The starting design is a 94-residue minibinder that rests two of its helices against a helical stretch of an Hsp70 family protein from Campylobacterales. Every structure and effect here is predicted, with no binding measurements behind it.

Target: GLSDSEIEKMVKDAELHKEEDARKKEVIEARNQADSLAHQTQKSLDEHKTNLNENDANEIQNAINALKECVKNDNATKVELEDKTKLLAQAAQKLGEAMANKNNAEQPKKKDDDVIDAEVE

Starting binder: SKDIDDEIDDIFDSVFKIFYLIKKLEKNADDSDSDEKARKLKRKIEKLFRKIEKAAEKVRDESPEDSGEISLLFYLLREIRDAFADVVRKIRRR

Here is the predicted structure of the unmutated complex.
């Protein structure tokens, strides 16, 4: 039969294999999420760019491009992908601001989309 | 909607709006002159979050599998919830 040492090694090896698979899955998931955010932010930028000044639109485009380059890098880590995803989400807040301010200035009629009335003054 | 991609696009626009509103609420947390403005903004964030959550669940139920956008939506909903809770706690300590 197997010695206690041999059994312990087999258990350790199985645990390492499971941990490696989990890490690979996390990187794949982070990569898919980053790719999806770059895609979705590009769509939103293209749709709403007339509501943004050129500076803000360029900043968002640069963040999209940086995230896309990170996604293409086969050696990108989960942390790098998540960091770039968060940076893009931060830049995309300017899209959210533009949409909120347009709604306040454009229509007196209320819309059902739960956009804030933005009377914080 | 017949075009799920359009629904997803609208949900992401709302996600961008809610991140902005949370940041706006955070800035108001340091401003002592408008507890009513902060309460109003907090309520609007809560209403928008519930609408986003509902719409995301609907799109997930109606969509084919393998959507990276839907996976991202639920990741961002968690991030929104955490960020909002942090700002609310910051306001309470004030």
């Amino acid at each position: 039969g197997l010695s206690d040492s041999e059994i312990e090694k087999m258990v350790k090896d199985a645990e390492l294999h499971k941990e490696e698979d989990a890490r690979k899955k996390e990187v794949i998931e982070a990569r898919n999420q980053a790719d999806s955010l770059a895609h979705q932010t590009q769509k939103s930028l293209d749709e709403h760019k007339t509501n943004l000044n050129e500076n803000d639109a360029n900043e968002i485009q640069n963040a999209i491009n940086a995230l896309k380059e990170c996604v293409k890098n086969d050696n990108a880590t989960k942390v790098e992908l998540e960091d770039k995803t968060k940076l893009l989400a931060q830049a995309a807040q300017k899209l959210g601001e533009a949409m909120a301010n347009k709604n306040n200035a454009e229509q007196p009629k209320k819309k059902d989309d739960d956009v804030i009335d933005a009377e914080v003054e | 909607s017949k075009d799920i991609d359009d629904e997803i696009d609208d949900i992401f626009d709302s996600v961008f709006k809610i991140f902005y509103l949370i940041k706006k609420l955070e800035k108001n947390a340091d401003d002592s002159d408008s507890d009513e403005k902060a309460r109003k903004l907090k309520r609007k964030i809560e209403k928008l979050f519930r609408k986003i959550e509902k719409a995301a669940e609907k799109v997930r139920d109606e969509s084919p599998e393998d959507s990276g956008e839907i996976s991202l939506l639920f990741y961002l909903l968690r991030e929104i919830r955490d960020a909002f809770a942090d700002v609310v706690r910051k306001i309470r300590r004030r």

On binder helix 1, F16 lies against target L37, T41, S44, A92 and M99, with F12 and Y20 packing on either side and D9 forming a salt bridge to target K43. From helix 3, L72 and Y75 meet the surface around target Q33. Residues below are the binder's unless marked as the target's. The reference is the best design so far, and each step builds on it.

## Step 1: D13K + L41F

In the D13K + L41F variant, predicted recognition of the target is poorer. Lysine turns a like-charge encounter with target E47 into a salt bridge, but gives up aspartate's hydrogen bond to target S44. Position 41, on helix 2, makes no lasting contact either way. Either substitution could be responsible, and neither is kept.

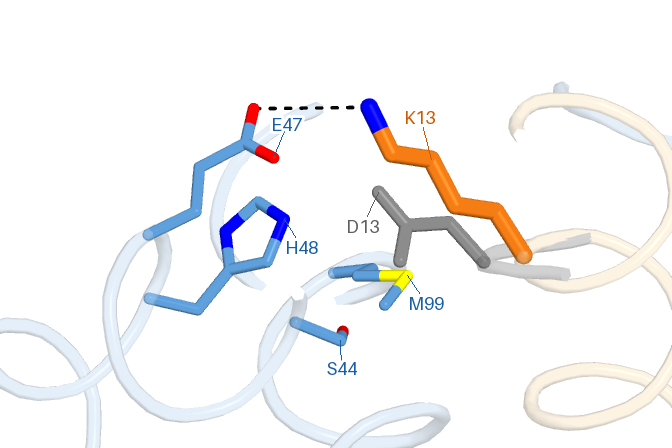
D13K beside target S44, E47 and M99, with the old side chain gray, the new one orange and target residues blue. Throughout, dashed lines are the polar contacts of just the one model drawn; the text counts only contacts that most of the models share.

## Step 2: K17V

All told, the K17V variant is predicted to bind more strongly. Lysine touched target M99, while valine packs against both M99 and G96, suggesting that a compact nonpolar group suits this patch. On helix 3, S71 gains a hydrogen bond to target E29 and E79 a salt bridge to target K86. This becomes the reference.

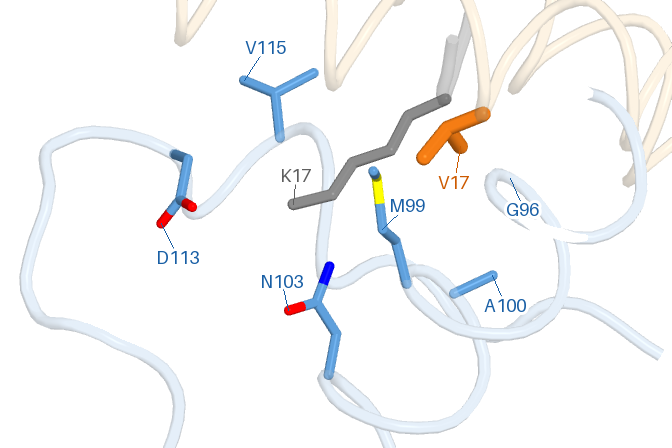
K17V near target G96, M99 and A100.

## Step 3: I8L

For modelled binding, I8L is neutral. Both isomers only graze target Q40 from helix 1, so moving the branch point probably matters little. I8 stays.

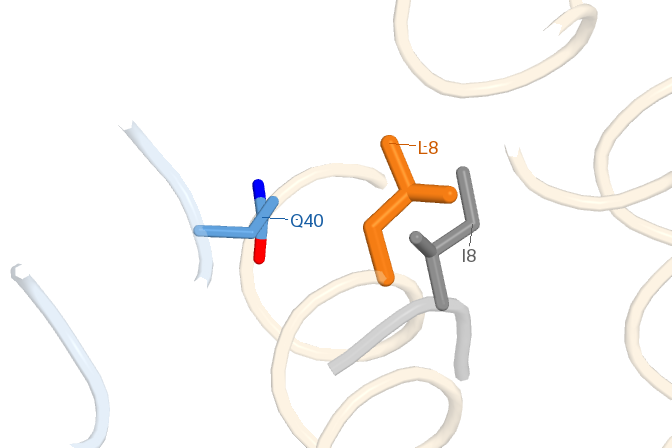
I8L next to target Q40.

## Step 4: D10L + K23N

Under D10L + K23N, computed affinity holds steady. Asparagine retains lysine's packing on target Q93 and adds a hydrogen bond, while L10 just brushes target I116. These additions bring no net gain and are dropped.

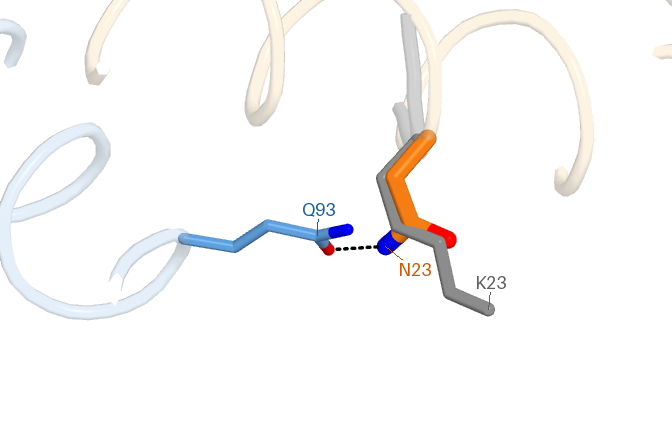
K23N beside target Q93.

## Step 5: Y75W

Versus the reference, Y75W is predicted to bind better. Tyrosine packed on target Q33 alone, whereas tryptophan also reaches target E82, T85 and K86. Its larger ring spans two target helices and probably covers the nonpolar parts of these polar side chains. W75 joins V17 in the reference.

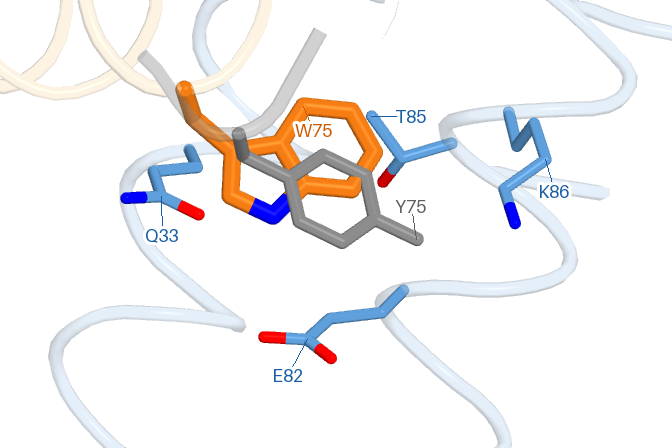
Y75W among target Q33, E82, T85 and K86.

## Step 6: E36R + L72A

With E36R + L72A, predicted binding goes down. Leucine lay against target Q33, S36 and L37, but alanine reaches only Q33. The binder shifts, and W75 loses target Q33 and E82. Position 36 on helix 2 makes no stable contact, so the lost leucine is the likelier cause, though it is not tested alone. Both are discarded.

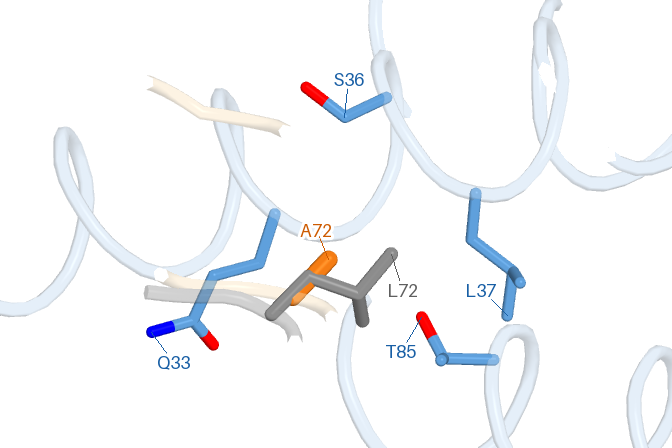
L72A facing target Q33, S36 and L37.

## Step 7: G68N + L72A

In the G68N + L72A variant, modelled recognition is poorer. Where glycine skimmed target Q33 and S36, asparagine packs on target N32 and hydrogen-bonds to it. Yet A72 again leaves target S36 and L37 uncovered, and the pose moves. The new bond apparently cannot make up for that, and the reference stands.

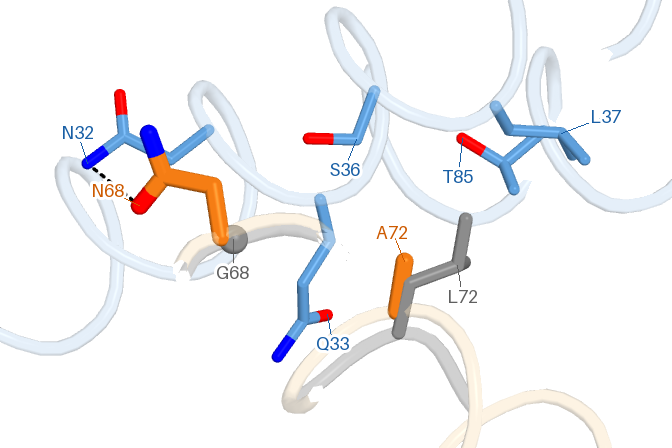
G68N + L72A near target N32, Q33, S36 and L37.

## Step 8: D9S + E79F

Overall, the D9S + E79F variant is expected to bind more weakly. Two salt bridges disappear: serine hardly reaches target K43, and phenylalanine packs on target K86 without pairing with its charge. The binder also shifts. Acids seem suited to these lysines, though their separate contributions are unknown, and both remain.

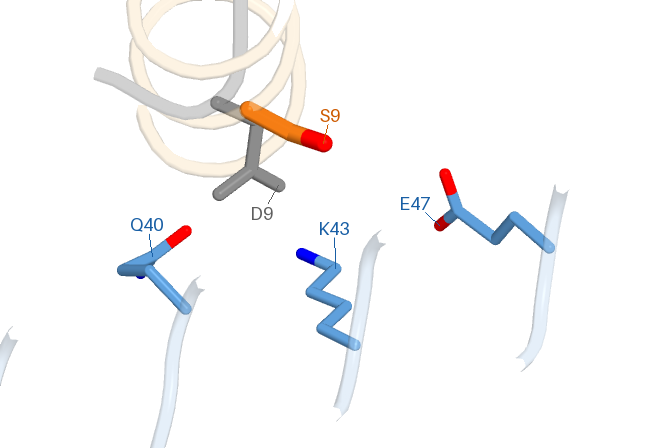
D9S near target Q40, K43 and E47.

## Step 9: L48I

For predicted binding, L48I is neutral. Neither side chain at this helix 2 position holds a contact with the target. The pose shifts without evident benefit, and leucine is retained.

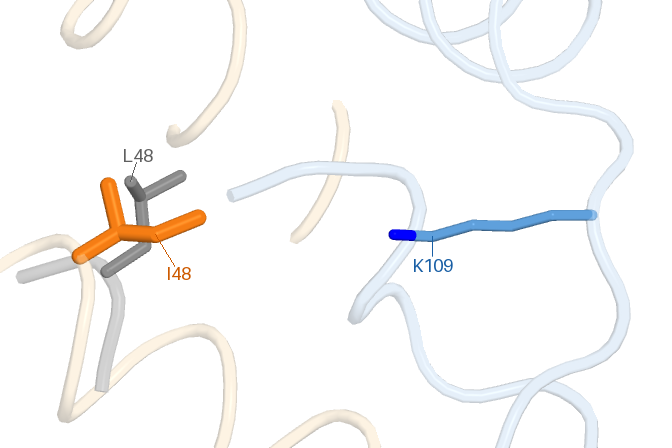
L48I, shown with target K109.

## Step 10: S71G

Under S71G, computed affinity goes down. Serine hydrogen-bonds to target E29 and Q33, and glycine has no hydroxyl to do so. The backbone bond from E69 to target S36 also goes. The lost bonds plausibly explain the decline, perhaps along with glycine's tendency to loosen helices. S71 stays.

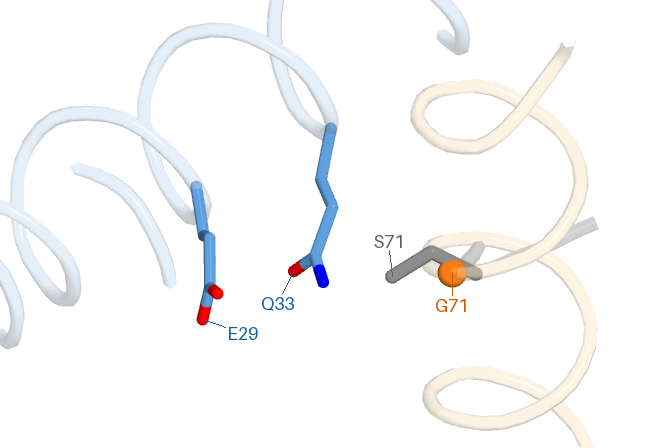
S71G opposite target E29 and Q33.

## Step 11: G68N

Against the reference, G68N is predicted to bind about equally well. Asparagine packs on target N32, replacing glycine's faint contacts, while E69 loses its backbone bond to target S36. The substitution is not kept, but its neutrality points to L72A as the liability in step 7.

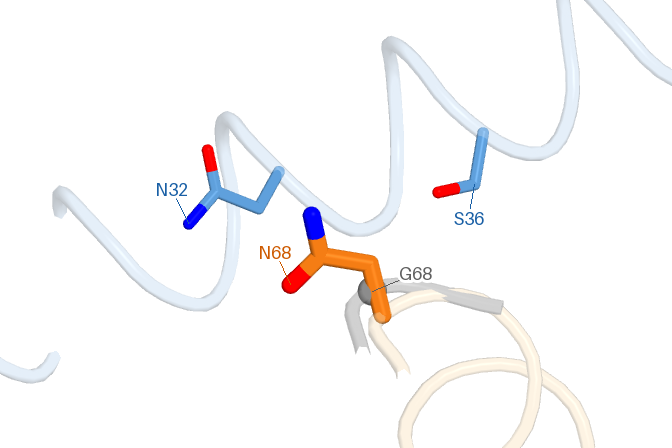
G68N beside target N32 and S36.

## Step 12: F12M + F19L

With F12M + F19L, predicted binding goes up. Methionine takes over the packing on target Q40, and leucine keeps target A89 while letting go of Q93. Between them, F16 gains target L95. Slimmer, more flexible side chains may let helix 1 settle better, though neither can be credited alone. Both enter the reference.

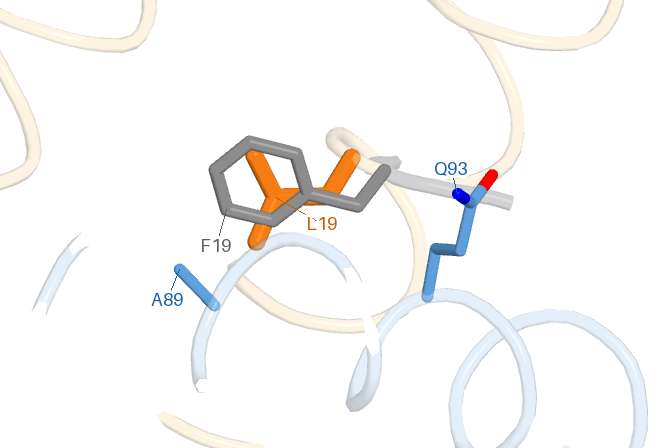
F19L near target A89 and Q93.

## Step 13: D13W + W75Y

In the D13W + W75Y variant, computed recognition is far poorer. W13 packs on target M99, as aspartate did, but Y75 only grazes target Q33, E82 and T85. The binder shifts and V17 loses target M99. Undoing step 5 probably hurts, and the bulk at 13 may add to it. Neither is adopted.

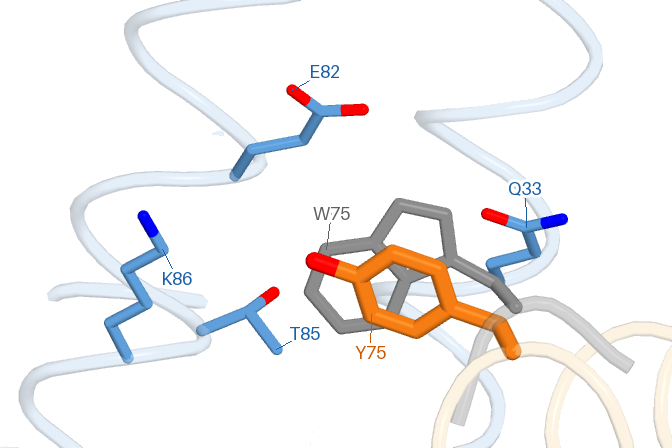
W75Y among target Q33, E82, T85 and K86.

## Step 14: N28Y

On balance, the N28Y variant is predicted to bind no differently. Neither residue finds a lasting partner from this end of helix 1, so the ring seems to have nothing to cover. N28 remains.

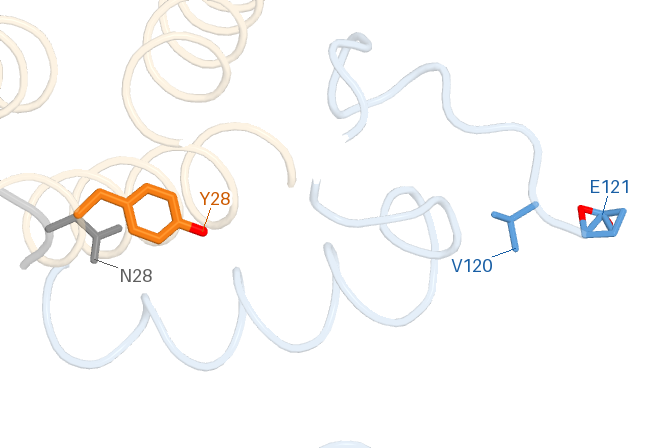
N28Y, shown with target V120 and E121.

## Step 15: L19N + Y20Q

For predicted binding, L19N + Y20Q is severely detrimental. Leucine covered target A89, and tyrosine lay across target Q93, G96, E97 and A100. With polar amides in both places, the binder has no reliable placement, so new contacts cannot be read. Lost nonpolar packing is a reasonable explanation, and the pair is rejected.

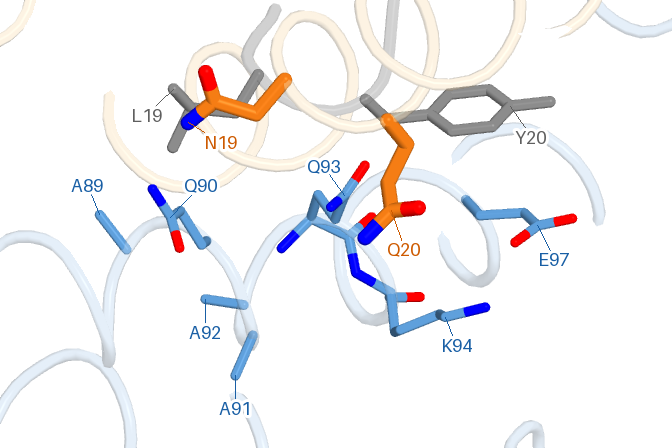
L19N + Y20Q laid onto the earlier design's pose, near target A89, Q93 and E97.

## Step 16: V17I + K37A

Under V17I + K37A, modelled affinity falls. Isoleucine keeps target M99 and adds I116, while position 37 on helix 2 has no regular partner before or after. The pose shifts, costing G68 and E69 their backbone bonds to target S36. The contacts do not show which substitution is responsible, and both are dropped.

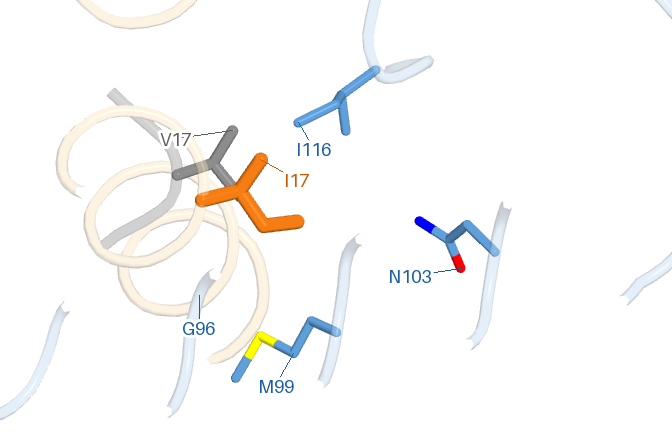
V17I near target G96, M99 and I116.

## Step 17: I8V + L19A

Versus the reference, I8V + L19A is expected to bind much worse. Position 8 still only skims target Q40, but alanine loses leucine's packing on target A89, and the binder moves. Together with step 15, this suggests that position 19 needs a sizeable nonpolar group. The reference is unchanged.

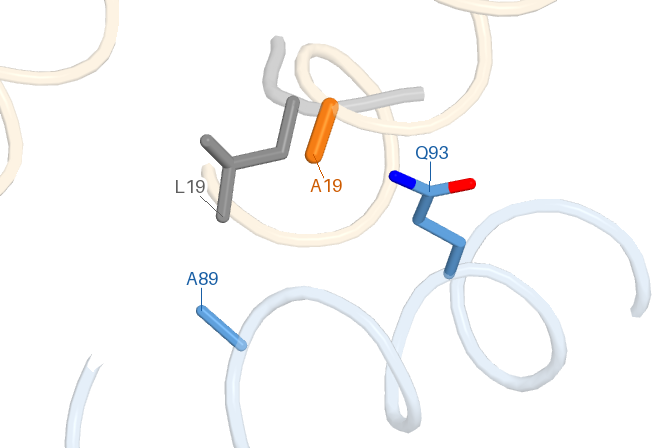
L19A facing target A89 and Q93.

## Step 18: G68D + L72I

With G68D + L72I, predicted binding drops sharply. Aspartate packs on target N32, but glycine's backbone bond to target S36 is gone. Isoleucine holds target Q33 and L37 yet misses S36, and S71 loses target E29. The added charge, the altered branching or both may unsettle helix 3. Neither is carried forward.

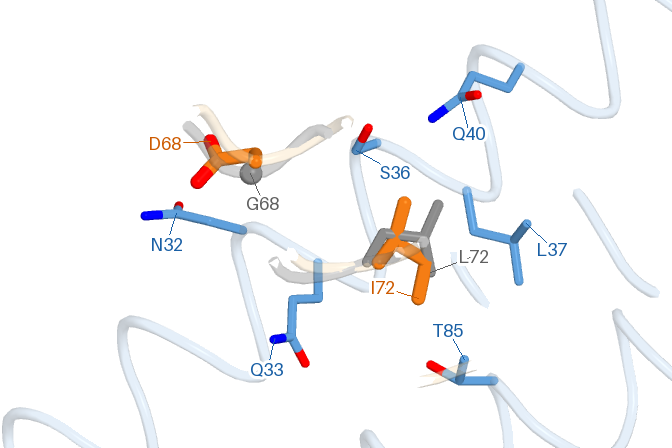
G68D + L72I near target N32, Q33, S36 and L37.

## Step 19: W75Q

In the W75Q variant, modelled recognition is far poorer. Tryptophan's packing on target Q33, E82, T85 and K86 gives way to glancing contacts with target E29 and Q33. As a lone substitution, this is good evidence that the broad ring matters, and W75 stays.

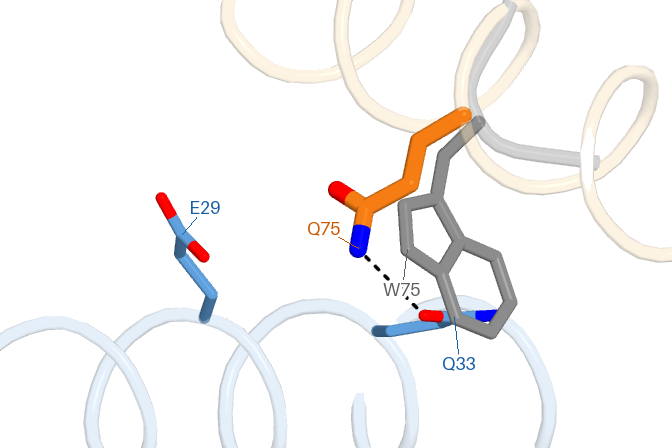
W75Q near target E29 and Q33, with the old binder laid onto the new pose.

## What the target wants

The best design comes from step 12 and carries F12M + K17V + F19L + Y75W. It is predicted to bind far better than the start, with a confidently modelled interface.

Final binder: SKDIDDEIDDIMDSVFVILYLIKKLEKNADDSDSDEKARKLKRKIEKLFRKIEKAAEKVRDESPEDSGEISLLFWLLREIRDAFADVVRKIRRR

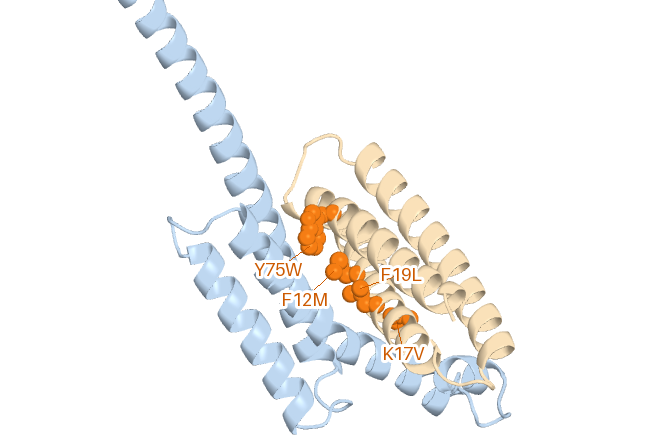
The final complex, with the target pale blue, the binder pale orange and side chains that differ from the start as orange spheres.

On helix 1, the predictions favor a largely nonpolar face: compact valine at 17 against target M99, and methionine at 12 paired with leucine at 19, against target Q40 and A89. F16 and Y20 supply broad aromatic packing, although F16 is never varied and Y20 only in a pair.

On helix 3, they favor tryptophan at 75 across target Q33, E82, T85 and K86, leucine at 72 against target S36 and L37, and serine at 71 bonding to target E29 and Q33. They also support keeping the acids at 9 and 79 opposite target K43 and K86, which are tested only together.

The predictions argue against smaller side chains at 75, stripping the hydroxyl from 71 and, less directly, shrinking 19 or 72, making 19 and 20 both polar, or combining D68 with I72. The substitutions tried alone at 8, 28 and 48 offer little, and an extra hydrogen bond or salt bridge does not by itself ensure better predicted binding.